The target is an archaeal ribonuclease P protein component 4: MVKVSIKTARQQTAKSRIKTLFEEAEKRQQYAKRYITLARKIAQKNNVRIPLELRRRFCKNCNAYLIPGKNCRIRTYKQKVIIRCLECHTIKRIPVKKR

The starting design is an 84-residue minibinder: QNEFLNEEARKEFEEFLEDVAEGEGLSEREAFLMAWVYYYVFGMSKETLKEKFIERAGVSPEEVEKLFKQIEEYIEEELEEEEE

In silico complex, binder last:
């Protein structure tokens, strides 16, 4: 018997809900941590991957929605991009190849 | 392009360029990294970034075009590696 991986209406709904929660987090900064926390739970429960572009826009430690100039600071160090979350002080280092 | 992200991110990017202008100047590597992160990760428009580099950092239009060509090539390579 061949096992078939079938995307379900549940997974499509989860993807839509995640996108909406990120849009709301952007608009309503004071509730952003609640929205990001919920979006991550929805993704886990439904086996849905949060898109890469969205995964880089929140702090994995405290669930803050990152806004340069407001709650995170961006600089460079030793060939890497350094993003400091100012709400929990966690640092993300993104290596970027030269050239 | 996100209006709220653009406004806060634009101001922070301008402050970065002002800090660099007061210091040792903008290196090629630093320009690449900061343009890449603002463009690719935070979604600031390519046109806005090009304008700020020219207006605030004195980067020639030719150098700005070369910079973004290199960034686009890097992004394409990174996405291909991630899919594997």
């Amino acid at each position: 018997m061949v096992k078939v991986s079938i995307k379900t209406a549940r997974q499509q709904t989860a993807k839509s809900r995640i996108k909406t929660l990120f849009e709301e987090a952007e608009k309503r900064q004071q509730y952003a941590k609640r929205y990001i926390t919920l979006a991550r739970k929805i993704a886990q429960k439904n086996n849905v991957r949060i898109p890469l572009e969205l995964r880089r826009r929140f702090c994995k430690n405290c669930n803050a929605y990152l806004i340069p100039g407001k709650n995170c600071r961006i600089r460079t160090y030793k060939q890497k991009v350094i993003i400091r979350c100012l709400e929990c002080h966690t640092i993300k280092r993104i290596p970027v190849k030269k050239r | 392009q996100n209006e709220f992200l653009n406004e806060e991110a634009r101001k922070e990017f301008e402050e970065f360029l002002e800090d660099v202008a007061e210091g040792e100047g903008l290196s090629e590597r630093e320009a690449f990294l900061m343009a890449w992160v603002y463009y690719y990760v935070f979604g600031m428009s390519k046109e806005t970034l090009k304008e700020k580099f020219i207006e605030r950092a004195g980067v020639s239009p030719e150098e700005v075009e070369k910079l973004f060509k290199q960034i686009e090539e890097y992004i394409e390579e990174e996405l291909e590696e991630e899919e594997e």

The site centers on target strands bearing the hydrophobic I74, V81, I83 and I94, flanked by loops carrying P68 and V96. Basic residues, including R56, R73, R75 and K97, surround it. The binder lays helix 2 across the middle, with helices 1 and 4 to either side. All structures and outcomes here come from computation, with nothing measured at the bench.

The first variant is L5→M + L33→F. Binder L5 rests against target I67, and L33 sits among target T76, Q79, V81 and V96. Predicted affinity is far lower. No reliable bound structure emerges, so neither substitution can be singled out.

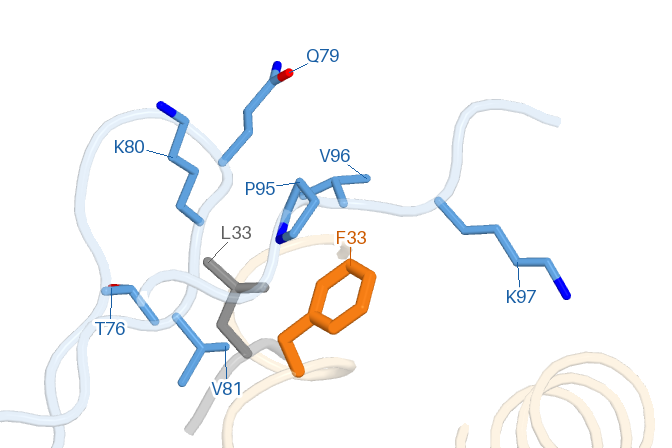
L33→F near target T76, Q79, V81 and V96, with the old side chain gray, the new one orange and target residues blue. These views use one predicted model apiece and draw its polar contacts as dashes; some don't hold up in repeat predictions, and the text doesn't count them.

R29→E + L33→V pairs a change at 33 with one at binder R29, which hydrogen-bonds to target Q79 and the V96 backbone. The variant underperforms in silico. V33 keeps leucine's partners, but E29 only leans on Q79, making the lost hydrogen bonds a plausible cause.

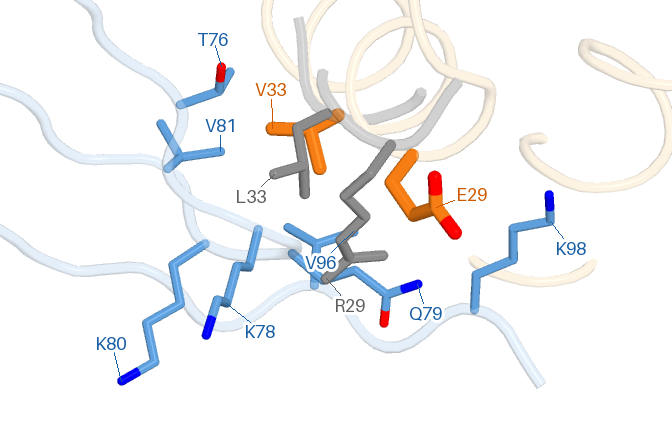
R29→E + L33→V amid target T76, Q79, V81, V96 and K98.

L5→T replaces the helix 1 leucine beside target I67. This is predicted to boost binding, and the variant becomes the incumbent. T5 grazes target Q29 and I67, while binder E12 gains contact with target R73. A small polar residue may suit this edge better.

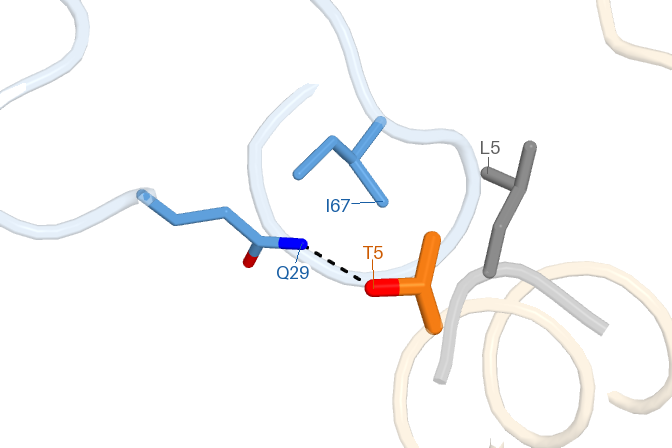
L5→T by target Q29 and I67, with the old binder overlaid on the new pose.

In N2→Y + F16→E, the original asparagine brushes target E26 and the phenylalanine lies against target R75. The variant is expected to be a much weaker binder. Y2 reaches target E23, E26 and R57, and E16 forms a salt bridge with R75, but binder D19 loses its own. The new charge may merely displace an existing pairing.

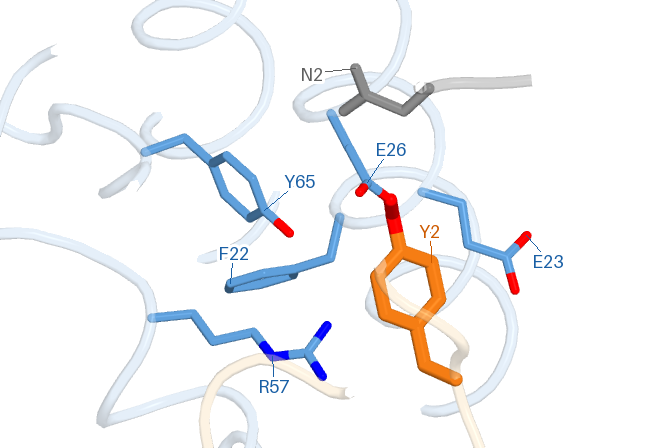
N2→Y near target E23, E26 and R57, with the old binder overlaid on the new pose.

T5→L + E12→M + W36→Y alters the threonine near target I67, the glutamate paired with target R73 and R75, and the tryptophan covering target R56, V81, I94 and V96. Predicted affinity is lower. L5 makes no lasting contact, M12 cannot form salt bridges, and Y36 hydrogen-bonds to R56 but leaves V81 and I94. Any of these could contribute.

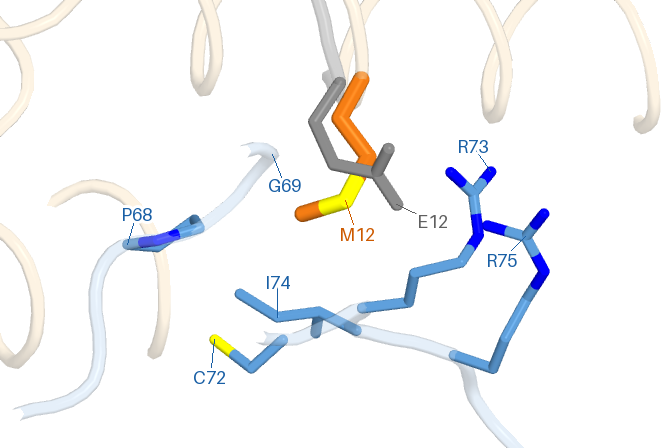
E12→M beside target P68, G69, R73, I74 and R75.

Next is E8→D + F42→Y. Binder E8 lies along target G69 and K70, and F42 nestles among target L66, P68, I74 and I83. The pair is predicted to diminish binding sharply. D8 keeps its partners and Y42 loses only L66, which hardly explains so large a drop.

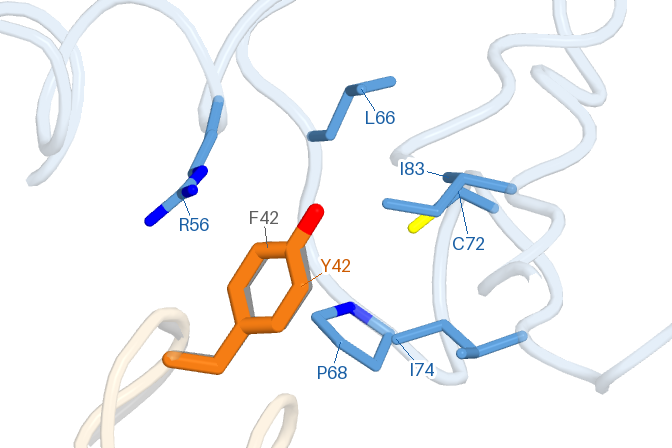
F42→Y among target L66, P68, I74 and I83.

L33→F on its own changes the leucine enclosed by target T76, Q79, K80, V81 and V96. It underperforms badly in silico. F33 keeps most of these neighbors, but binder R29 and W36 lose interactions with V96. The rigid ring probably wedges the surfaces apart.

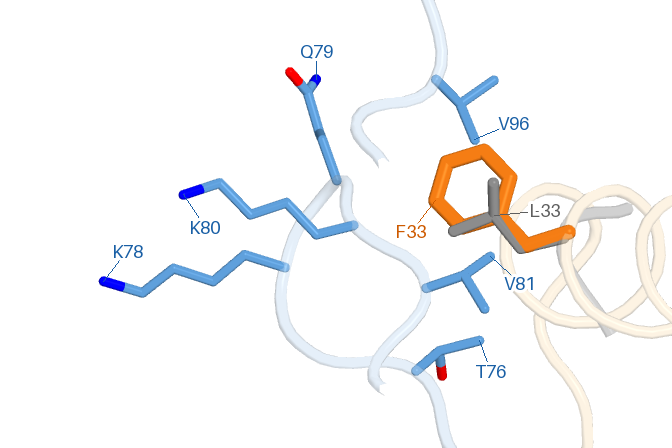
L33→F amid target T76, Q79, K80, V81 and V96.

D19→E lengthens a helix 1 acid that pairs with target R73 and R75. Predicted affinity is essentially unchanged, so D19 stays. E19 holds only R75, and binder E12 also loses its bridge to R73, suggesting that pairing with R73 is dispensable.

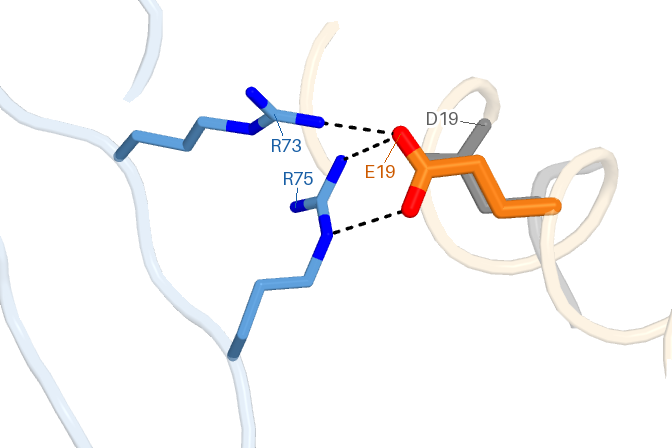
D19→E facing target R73 and R75.

E12→D + L79→K shortens the binder glutamate that bridges to target R73 and R75 and replaces a helix 4 leucine with no persistent target contact. The variant performs about the same in silico and is not kept. D12 touches only target G69, and K79 nothing, so the bridges from position 12 appear inessential.

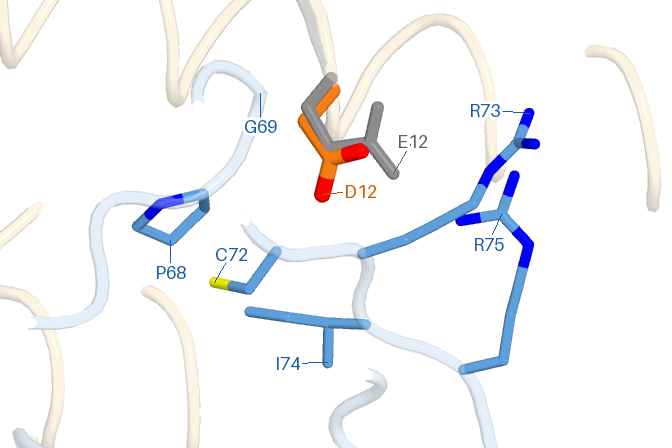
E12→D near target P68, G69, R73 and R75.

Y40→G + Q70→K replaces binder residues that skim target R56 and R99, respectively. The result is expected to be a stronger binder and takes over as incumbent. Neither new residue steadily touches the target, so any benefit is probably indirect, perhaps from removing an awkward ring.

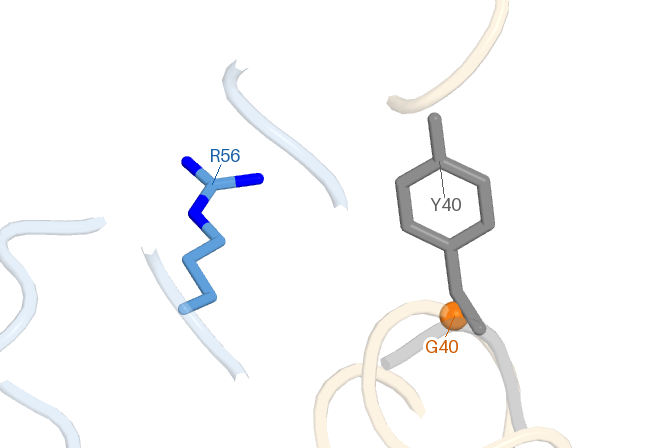
Y40→G next to target R56.

V41→I enlarges a helix 2 residue resting on target R56. It is predicted to diminish binding. I41 additionally reaches target I94, but binder R29 loses its hydrogen bond to the target V96 backbone. Extra bulk at one end of the helix may unseat the other.

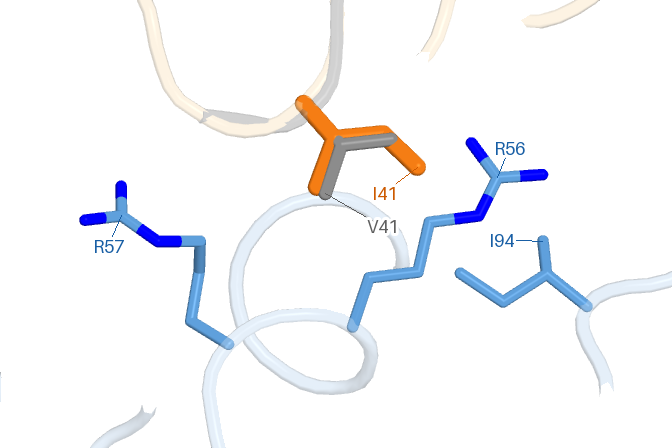
V41→I near target R56, R57 and I94.

M34→F replaces the methionine stretched across target I74, R75 and T76. Predicted affinity is much lower. F34 retains only T76, and binder F16 and D19 lose hold of R75, although E12 gains hydrogen bonds to the target backbone. A flexible chain seems to follow this strand better than a ring.

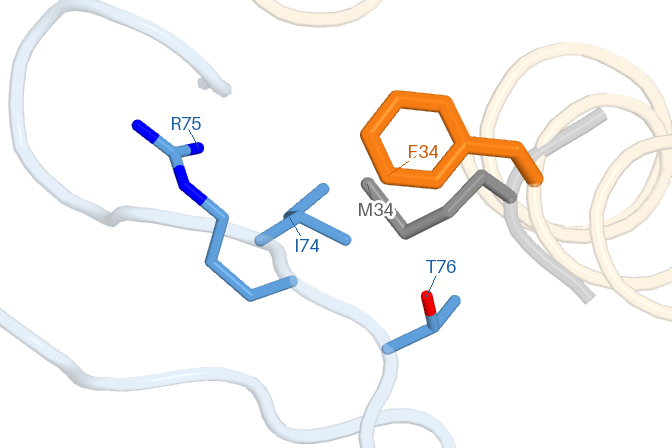
M34→F over target I74, R75 and T76.

E12→R reverses the charge of the binder residue paired with target R73 and R75. The variant is expected to be a far weaker binder. It yields no dependable pose, probably because the arginines repel one another. Losing these bridges can be tolerated, but adding positive charge apparently cannot.

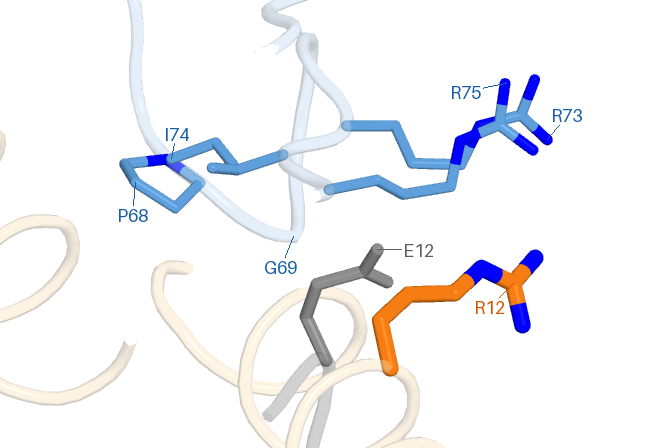
E12→R facing target P68, G69, R73 and R75.

V37→A trims a central binder residue touching target I74 and V81. Predicted affinity holds roughly steady, and the incumbent stands. A37 still reaches both, so a methyl group may be enough here.

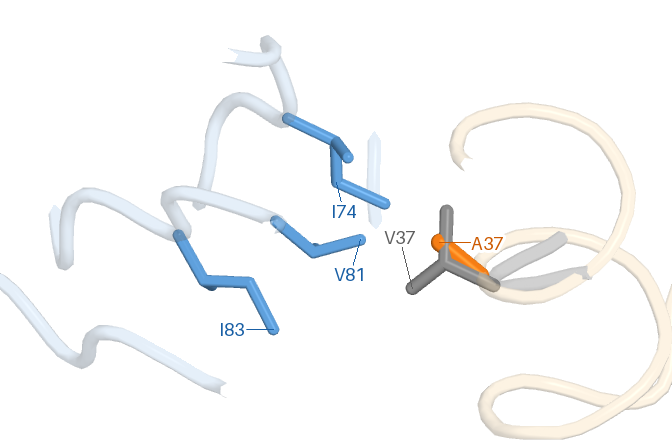
V37→A against target I74, V81 and I83.

E8→Y + L33→M + F42→Y changes the glutamate along target G69 and K70, the leucine between target T76 and V96, and the phenylalanine among target L66, P68, I74 and I83. The variant outperforms the incumbent in silico and replaces it. Y8 keeps its neighbors, M33 gives up target V81, and Y42 retains its hydrophobic partners while hydrogen-bonding to the target R56 backbone. That bond may help, but F42→Y also appeared in a much poorer variant, so no single substitution earns the credit.

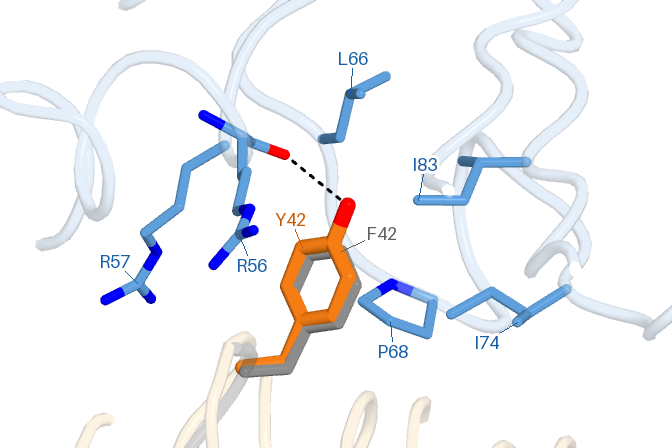
F42→Y among target R56, L66, P68, I74 and I83.

G40→Y restores tyrosine where the binder's glycine makes no lasting contact. The variant underperforms in silico. Y40 only brushes target E53, R56 and R57, while binder E12, F16 and E77 lose contacts with target arginines. This isolated reversal suggests that removing the ring contributed to the earlier gain.

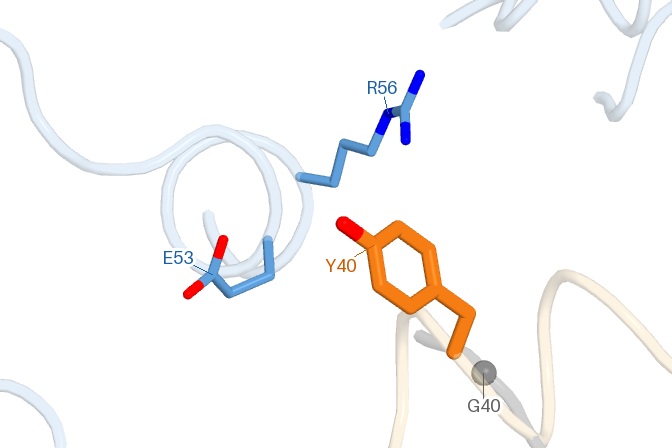
G40→Y beside target E53 and R56.

M34→W + Y74→W replaces the methionine spanning target I74 to T76 and the helix 4 tyrosine that lies along target V96, K97 and R99 and hydrogen-bonds to the K97 backbone. Predicted affinity falls steeply. No credible complex is obtained. Crowding at 34 would fit the phenylalanine result, but W74 may share the blame.

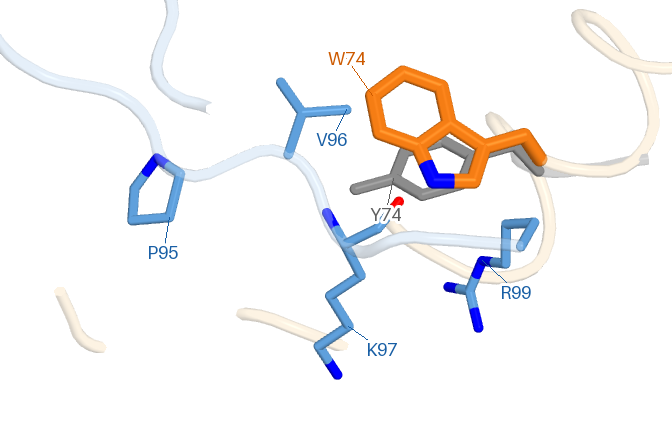
Y74→W near target V96, K97 and R99, with the variant overlaid on the earlier design's pose.

In F16→Y + Y38→N + E78→D, the original phenylalanine meets target R75, the tyrosine covers target P68 and I74, and the glutamate touches target L52 and pairs with R56. The combination is predicted to diminish binding. Y16 keeps R75 and D78 keeps its salt bridge but loses L52, while N38 only grazes I74. Reduced hydrophobic coverage is a likely cause.

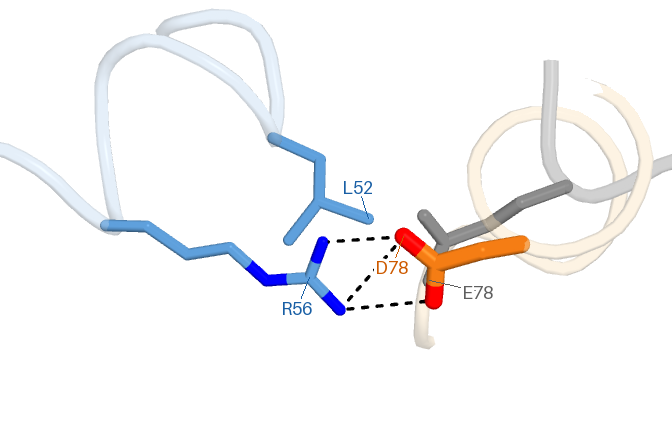
E78→D near target L52 and R56.

The best design carries L5→T + E8→Y + L33→M + Y40→G + F42→Y + Q70→K. It has a confidently modelled interface and far higher predicted affinity than the start: QNEFTNEYARKEFEEFLEDVAEGEGLSEREAFMMAWVYYGVYGMSKETLKEKFIERAGVSPEEVEKLFKKIEEYIEEELEEEEE

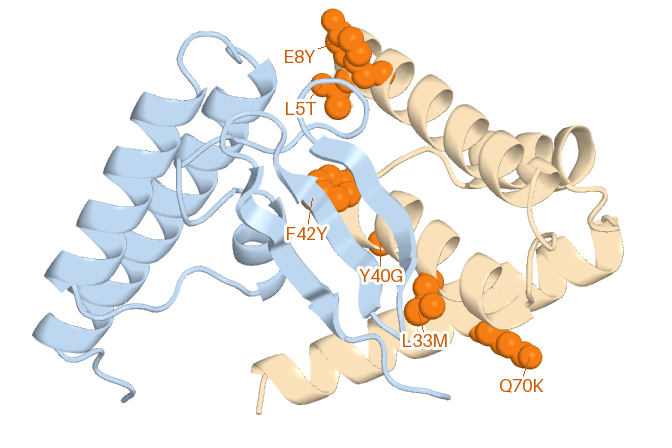
The final complex, with the target pale blue, the binder pale orange and side chains differing from the start as orange spheres.

The predictions favor a closely fitted helix 2 over the target's hydrophobic strands. Binder position 33 suits leucine or methionine, 34 methionine, and 37 and 41 small hydrophobic side chains. The best design keeps aromatics at 36, 38 and 42, covering target V81, I94, P68 and I74, and uses R29 and Y74 to hydrogen-bond to the target backbone at V96 and K97, though these positions were changed only in combinations.

At the rim, the predictions favor threonine at binder position 5 and glycine at 40. Acids at 12, 19 and 78 complement the target's arginines, with some latitude in length at 12 and 19. They argue against rings at 33, 34 and 40, extra bulk at 41, and positive charge at 12.